The target is a ParB/Sulfiredoxin domain-containing protein from Actinomycetes: MAKSKTSKVAQPKAPKTAQPKAPKTAEPKVAEKAPAVLWKDLPDEHDYPAARDYLQLGATPVQVQALVYALKTATLVSKKAKDILRAAGLPLLPVDNPHVAADLLKIRKGIALSPILLVQGDFRAGVPAQIADGYHRVCASYHVDENTGIPAKIAPSTVTS

The starting binder is a nanobody: QLQLVESGGGLVQAGGSLRLSCTASGFGFSMGWFRQGPGKEREFVASINLVDGSTYYADSVKGRFTISRDNAKNTLYLQMNSLKSEDTAVYYCATSTYLLEGATELSDYDYWGKGTRVTVSS

Modelled complex:
């Protein structure tokens, strides 16, 4: 992950491709594109009401109660940003979307992001995964690296099989 | 893979104006303009940080050049006013996929266009 990049307006450096490894006083660019995305150990408490408010748009009150309980009790698992967006069928929001930009500024400053809350989809039923909370954090993380591992709590699908 | 295409170059008399455009398949965190004059190394002209909107200019162009973007068109612009013969160069659009506060160095940019020629005649 891009990590320790010093801020620079006048970073000395080689021409664009002249020398893969001829540093002098200037640090060459490291393979990292941005600081590592830092994550809190647990979702913020207010994330669960936010997830509930979203889930109420597509599930019954009984289902929502079960989903929120499952989210609260789930363990964190890591999922790639690109896989989350693909499974949810959601577009990648641009870097200048105000909420994505706010998350990118946190990443640049090394401020930890809250893990996200997901509901599993169902491939047989054609139901996409749901990002119950954290869509903009997924997009910001994706812009850093599409393979960024994102800690998520995942509730099982509400569609019975 | 990001693809960048510059346009708008041409021949212009000193004191005149020209607007360059750069269309891209996608933008990184910063977009910039660089130029390479005859017999010179490529040098920084201007950049914009797309995350926070900050702009940066080389001293030689401050007050004369303006970098901007069109939010609806995925297009970067360089408005060049009060052109001088020393502004004659091939102008390159570039994007940085590094999450930097300010991107003003060649090494900050990892995707480049092919350039558009600007000739300022006396």
């Amino acid at each position: 992950m891009a990590k320790s990049k010093t801020s620079k307006v006048a970073q000395p450096k080689a021409p664009k491709t002249a020398q893969p490894k001829a540093p002098k006083t200037a640090e060459p660019k490291v393979a990292e594109k941005a600081p590592a995305v830092l994550w809190k150990d647990l979702p913020d408490e207010h994330d669960y009401p936010a997830a509930r408010d979203y889930l109420q748009l597509g599930a019954t009150p009984v289902q929502v109660q079960a989903l929120v309980y499952a989210l609260k009790t789930a363990t964190l698992v890591s999922k790639k940003a690109k896989d989350i967006l693909r499974a949810a069928g959601l577009p990648l929001l641009p870097v200048d979307n105000p909420h994505v930009a706010a998350d990118l500024l946190k990443i640049r400053k090394g401020i930890a992001l809250s893990p996200i809350l997901l509901v599993q989809g169902d491939f047989r039923a054609g139901v996409p995964a749901q990002i119950a909370d954290g869509y903009h954090r997924v997009c910001a993380s994706y812009h850093v690296d599409e393979n960024t591992g994102i800690p998520a709590k995942i509730a099982p699908s509400t569609v019975t099989s | 893979q990001l693809q960048l295409v510059e346009s708008g170059g041409g021949l212009v008399q000193a004191g005149g104006s020209l607007r360059l455009s750069c269309t891209a398949s996608g933008f990184g965190f910063s977009m910039g303009w660089f130029r390479q004059g005859p017999g010179k190394e490529r040098e920084f002209v201007a950049s914009i940080n797309l995350v926070d909107g900050s702009t940066y200019y080389a001293d030689s162009v401050k007050g004369r050049f303006t970098i901007s973007r069109d939010n609806a068109k995925n297009t970067l612009y360089l408005q060049m006013n009060s052109l001088k013969s020393e502004d004659t160069a091939v102008y390159y659009c570039a994007t940085s996929t590094y999450l930097l506060e300010g991107a003003t160095e060649l090494s900050d940019y990892d995707y480049w266009g092919k350039g558009t020629r600007v000739t300022v005649s006396s």

The site combines helical target residues, including Leu104, Leu105, Arg108 and His143, with loops around Lys33 and Val95. The binder's three recognition loops each supply a hydrophobic side chain: Phe29 in CDR1, Val51 in CDR2 and Leu99 in CDR3. Its framework residue Arg69 forms a salt bridge with target Asp96.

Numbering runs sequentially along each chain, without an antibody scheme, and every swap is in the binder. All structures and binding outcomes here come from computation rather than experiment.

Q: What happens when Asp52 to Phe is paired with Glu105 to Gln?

A: The result is a large predicted loss. Binder Asp52 only grazes target Arg108, and binder Glu105 has no regular partner, yet without these two acids the model cannot place the nanobody reliably. Removing negative charge near an arginine may be part of the cost.

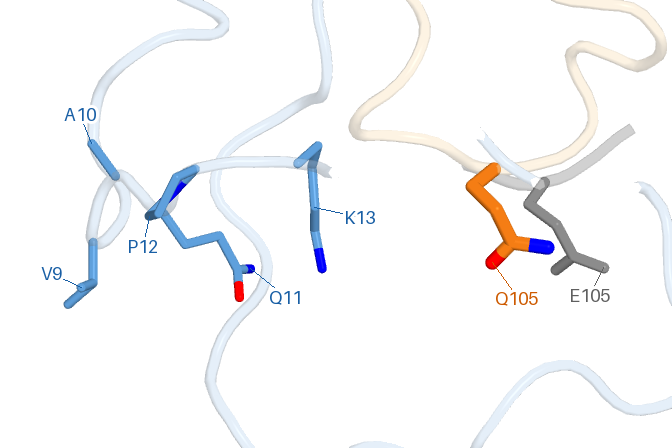
Glu105 to Gln near target Gln11, Pro12 and Lys13, with the old side chain gray, the new one orange and target residues blue. Dashes in these pictures mark polar contacts in a single prediction; some don't hold up in repeat predictions, and the text doesn't count them.

Q: How about Phe29 to Ser, Tyr98 to Arg and Leu106 to Val?

A: This trial also brings a large predicted loss, with no dependable binding position. In the starting binder, Phe29 rests against target Val95, Leu104 and His143, Tyr98 lies along target Lys33, and Leu106 skims target Pro15 and Lys16. Serine probably leaves the first patch uncovered, while arginine would put a positive charge beside a lysine.

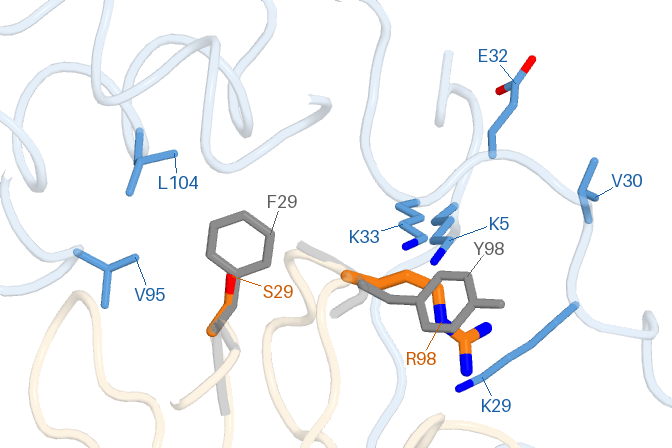
Tyr98 to Arg and Phe29 to Ser, overlaid on the earlier pose, with target Glu32, Lys33, Val95 and Leu104.

Q: What do Leu50 to Arg, Asp52 to Gln and Leu106 to Gly do?

A: They produce a large predicted loss and leave the pose uncertain. All three original residues sit at the fringe, with binder Leu50 just reaching target Val95 and Asp96. Such light contacts explain little, though CDR2 becomes more positive and glycine may loosen CDR3.

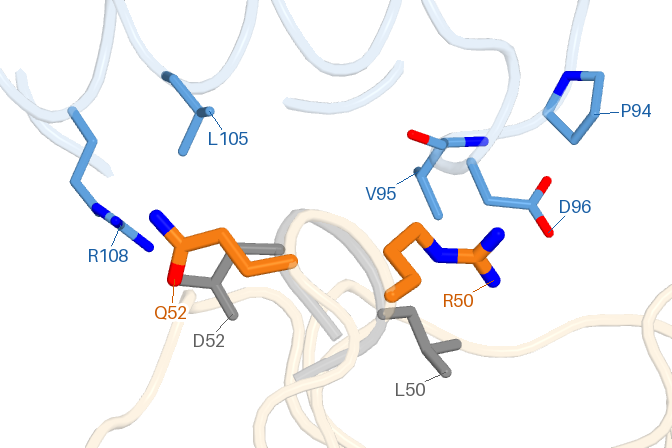
Leu50 to Arg and Asp52 to Gln, overlaid on the earlier pose, with target Val95, Asp96 and Arg108.

Q: How do Phe29 to Met, Asp52 to Thr and Asp108 to Glu fare?

A: A large predicted loss follows, again without a trustworthy pose. Methionine is hydrophobic but lacks the flat ring that meets target Val95, Leu104 and His143. Binder Asp108 has no lasting contact to lose, but the charge of binder Asp52 disappears too, so the ring cannot take all the blame.

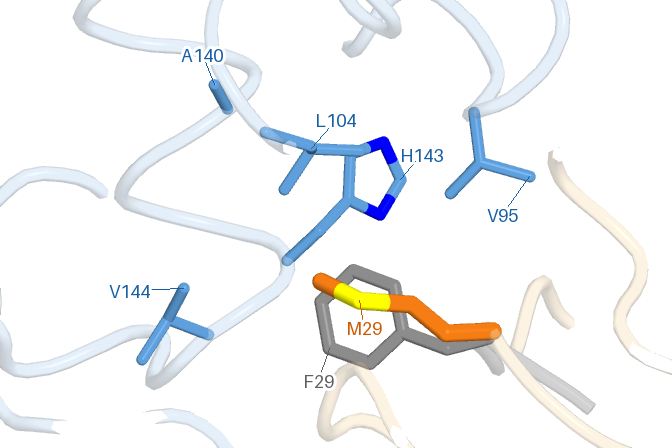
Phe29 to Met among target Val95, Leu104, His143 and Val144.

Q: What comes of Thr55 to Leu with Tyr109 to Phe?

A: This pair gives a predicted gain and becomes the current lead. Each swap removes a hydroxyl group, one in CDR2 and one in CDR3, but neither position holds a target contact before or after. The pose shifts, so the effect may be indirect; the contacts do not explain it.

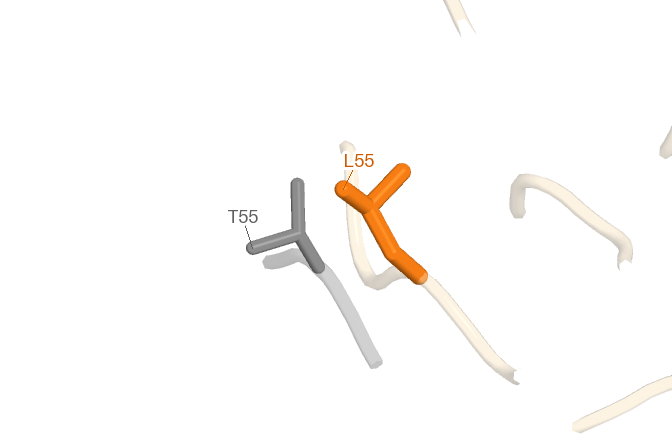
Thr55 to Leu, with no target residue close enough to draw.

Q: On that background, what about Val51 to Ile, Tyr98 to Arg and Ala103 to Pro?

A: The predicted loss is large, and no convincing pose emerges. In the current lead, Val51 nestles against target Ala101, Leu104 and Leu105, and Tyr98 against target Glu32 and Lys33. Extra bulk or positive charge could disturb those fits. Binder Ala103 has no steady partner, but proline could bend its loop.

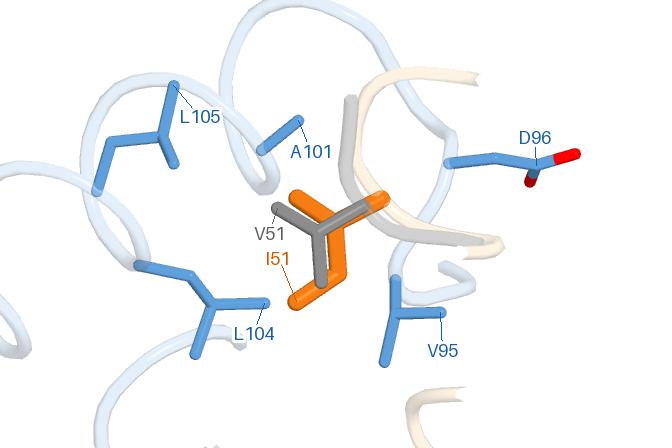
Val51 to Ile, overlaid on the earlier pose, with target Ala101, Leu104 and Leu105.

Q: Where do Asn49 to Asp, Tyr56 to Ala and Glu105 to Asp take the design?

A: They deliver a large predicted gain, and all three join Leu55 and Phe109 in the current lead. Where binder Asn49 only brushes target Arg108, the similarly sized but charged Asp49 forms a salt bridge. As the pose shifts, binder Asp52 also bridges to that arginine, binder Val51 packs against it, and binder Leu99 reaches target Leu104.

Binder position 56 has no regular contact either way, and position 105 gives up a faint touch on target Lys13. Two acids sharing one arginine is the likeliest explanation, although no swap is tested alone.

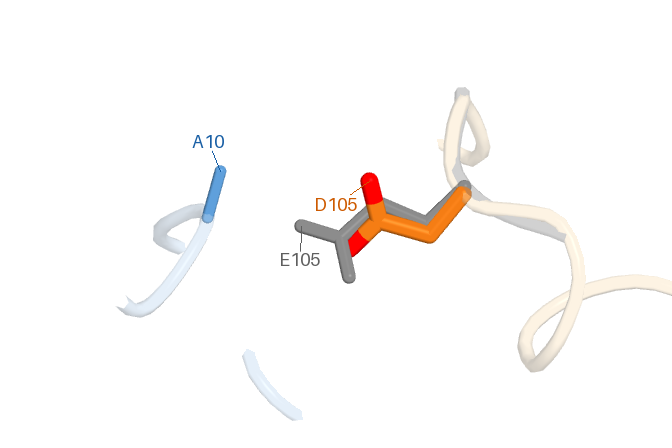
Glu105 to Asp near target Ala10, with the old binder overlaid on the new pose.

Q: What is the effect of Val51 to Ile, Ser96 to Asn and Tyr98 to Arg?

A: Against the new current lead, it is a predicted loss. The binder sits differently, though Ile51 meets the same target residues as valine: Leu104, Leu105 and Arg108. Binder position 96 stays unengaged. The clearest change is that Arg98 abandons the tyrosine's packing against target Lys33, plausibly because like charges repel.

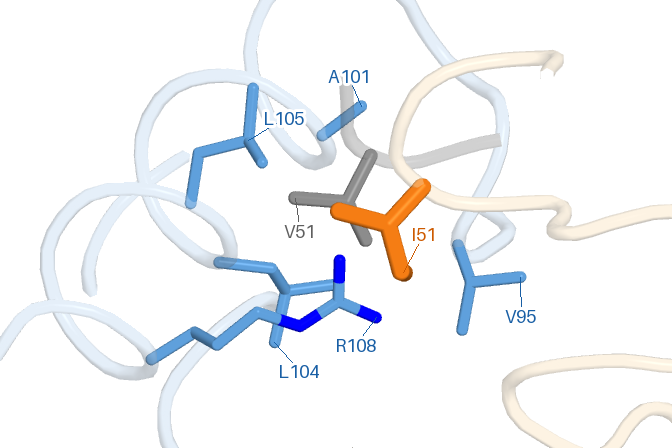
Val51 to Ile beside target Leu104, Leu105 and Arg108.

Q: And Tyr98 to Leu together with Gly102 to Ala?

A: These also register a predicted loss. In an altered pose, binder Leu98 merely grazes target Glu32, and Ala102 picks up a marginal contact with target Lys5 that glycine lacks. Leucine is uncharged yet still loses target Lys33, which suggests that the tyrosine's broad ring matters as a surface for the lysine's long side chain.

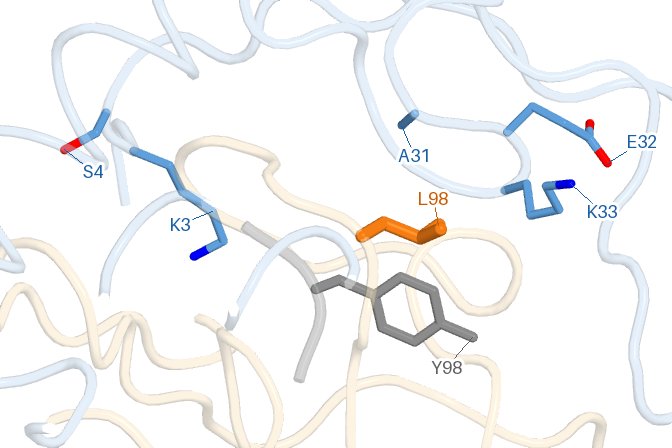
Tyr98 to Leu near target Ala31, Glu32 and Lys33.

Q: How does the design respond to Leu50 to Trp, Asp52 to Gln and Leu100 to Gln?

A: It suffers a large predicted loss and can no longer be placed with confidence. Neutral glutamine cannot replace the salt bridge from binder Asp52 to target Arg108. The backbone hydrogen bond from binder Leu100 to that arginine may also be disturbed, and tryptophan may crowd the rim near target Val95 and Asp96.

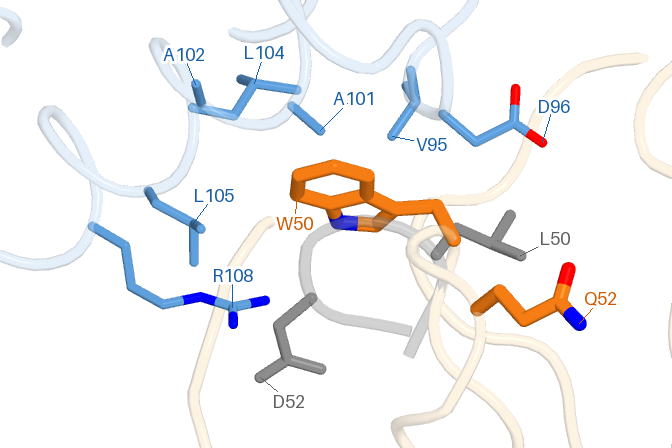
Leu50 to Trp and Asp52 to Gln, overlaid on the earlier pose, with target Val95, Asp96 and Arg108.

Q: What follows from Thr97 to Asp, Leu99 to Phe and Ser107 to Lys?

A: The combination is a predicted loss. Two hydrogen bonds to target Lys33 vanish, one from binder Thr97 and one from the backbone of Leu99. Binder Phe99 keeps target Leu104, Ile107 and Arg108, trades Ala34 for Pro35 and Val144, and adds a backbone bond to the arginine.

In the shifted pose, binder Phe27 meets target residues 94 to 96 and binder Lys107 skims target Lys29, while binder Glu101 leaves target Arg108. The new contacts apparently do not repay those surrendered.

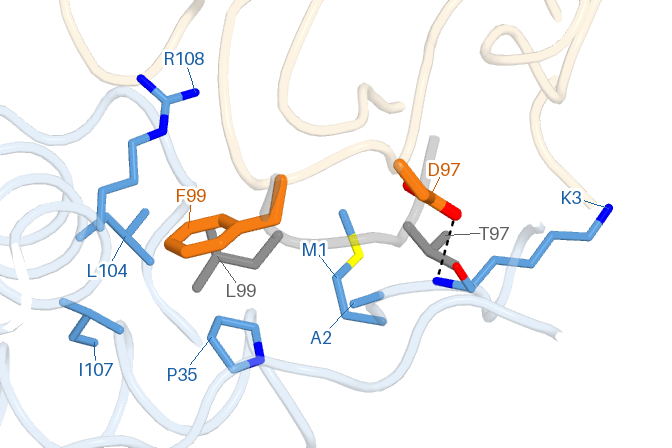
Leu99 to Phe and Thr97 to Asp with target Pro35, Leu104, Ile107 and Arg108.

Q: What about Tyr98 to Gln, Leu100 to Trp and Asp105 to Leu?

A: Here the predicted loss is large. Binder Gln98 lets go of target Lys33, and Trp100 retains only a glancing contact with target Arg108 in place of a backbone hydrogen bond. Binder Leu99 takes up such a bond as the pose moves, seemingly without compensating. Binder position 105 remains unpartnered.

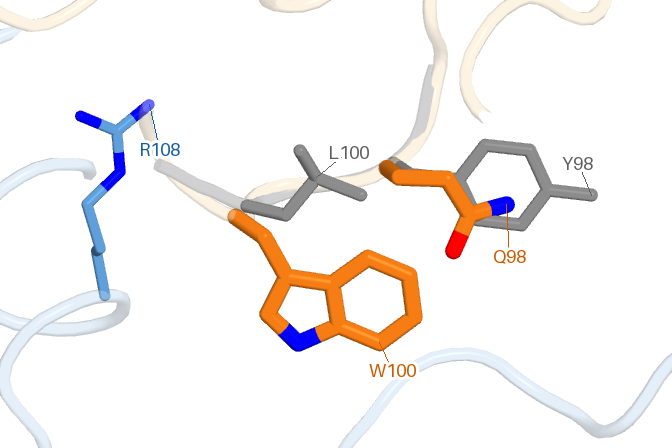
Leu100 to Trp and Tyr98 to Gln with target Arg108, the old binder overlaid on the new pose.

Q: How do Gly28 to Tyr, Leu99 to Phe and Leu100 to Arg compare with the current lead?

A: They come out as a predicted loss. Although the pose changes, binder position 28 still only brushes target Val95, and Arg100 preserves the backbone bond to target Arg108. Binder Phe99 again adds target Pro35 and Val144 while losing the backbone bond to Lys33, hinting that the larger ring pulls the two backbones out of alignment.

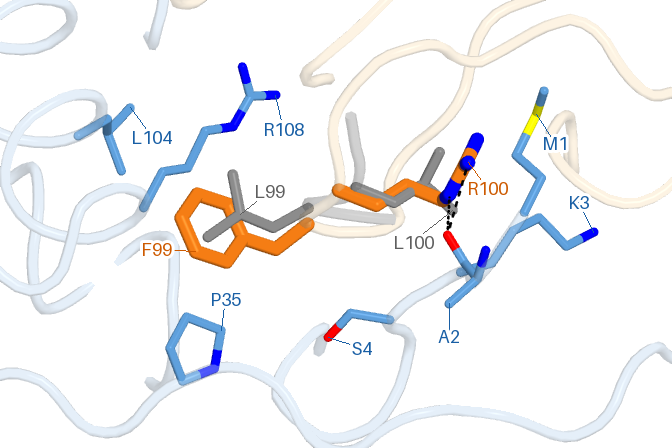
Leu99 to Phe and Leu100 to Arg with target Pro35, Leu104 and Arg108, the old binder overlaid on the new pose.

Q: What does Phe29 to Val do alongside Ser107 to Ala?

A: Together they cause a large predicted loss. The binder shifts, and packing against target Val95, Leu104 and His143 dwindles to light touches on Val95 and Arg108. Binder position 107 goes from no steady contact to grazing target Lys29, so valine's short reach is the more plausible cause.

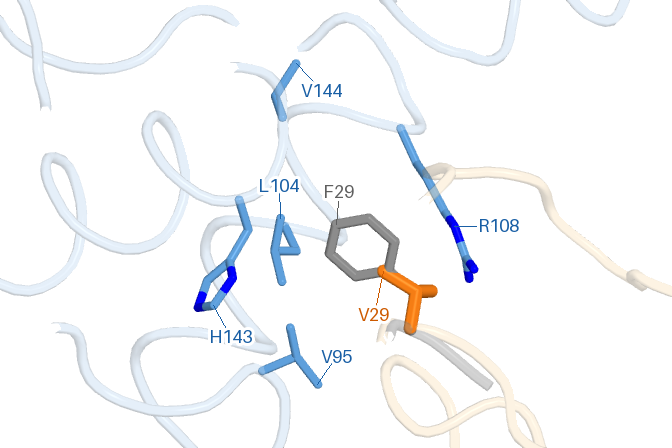
Phe29 to Val with target Val95, Leu104, Arg108 and His143.

Q: What happens with Val51 to His and Asp52 to Tyr?

A: The outcome is a large predicted loss, with no reliable pose. Histidine puts a larger, polar ring where valine fits against target Leu104, Leu105 and Arg108, and tyrosine removes an acid paired with that arginine. Packing and charge probably both suffer.

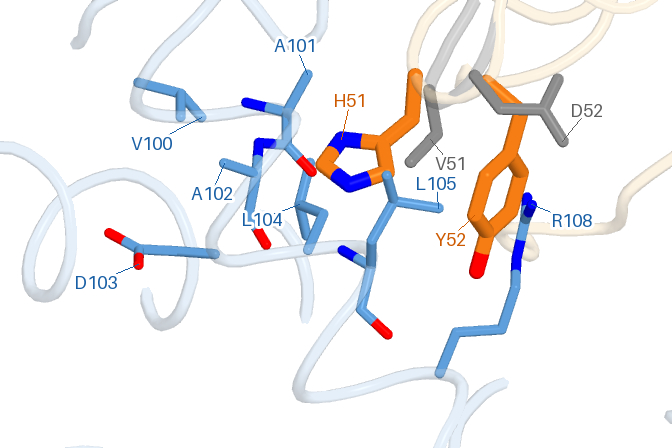
Val51 to His and Asp52 to Tyr, overlaid on the earlier pose, with target Leu104, Leu105 and Arg108.

The best design overall carries Asn49 to Asp, Thr55 to Leu, Tyr56 to Ala, Glu105 to Asp and Tyr109 to Phe. It shows a large predicted gain over the start and has a confidently modelled interface. Its sequence is: QLQLVESGGGLVQAGGSLRLSCTASGFGFSMGWFRQGPGKEREFVASIDLVDGSLAYADSVKGRFTISRDNAKNTLYLQMNSLKSEDTAVYYCATSTYLLEGATDLSDFDYWGKGTRVTVSS

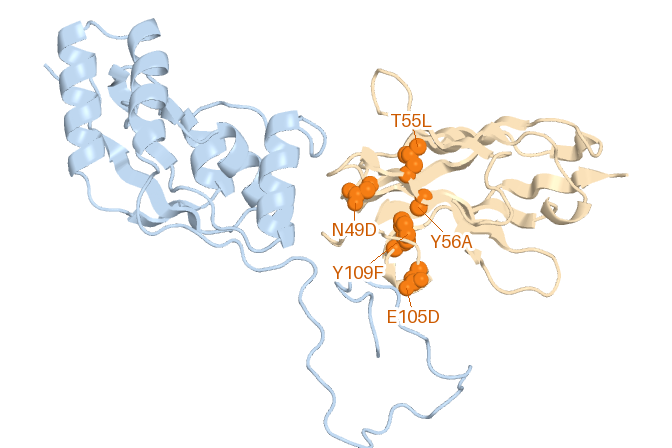
The whole final complex, with the target pale blue, the binder pale orange and side chains that differ from the start as orange spheres.

The predictions favor a binder with closely sized hydrophobic side chains around target Leu104: an aromatic Phe29, a compact Val51 and a Leu99 whose backbone can bond to target Lys33. They also favor acids at binder positions 49 and 52 to share target Arg108, supported by the backbone of binder Leu100. Target Lys33 is met by the binder's Tyr98 ring, a hydrogen bond from Thr97 and a salt bridge from Asp110, while binder Arg69 and Lys73 pair with target Asp96.

Because every trial combines swaps, individual preferences remain inferences. Within that limit, the predictions argue against removing the binder's rings at 29 or 98, neutralizing Asp52, or enlarging Val51 or Leu99, even when a bigger side chain reaches more of the target.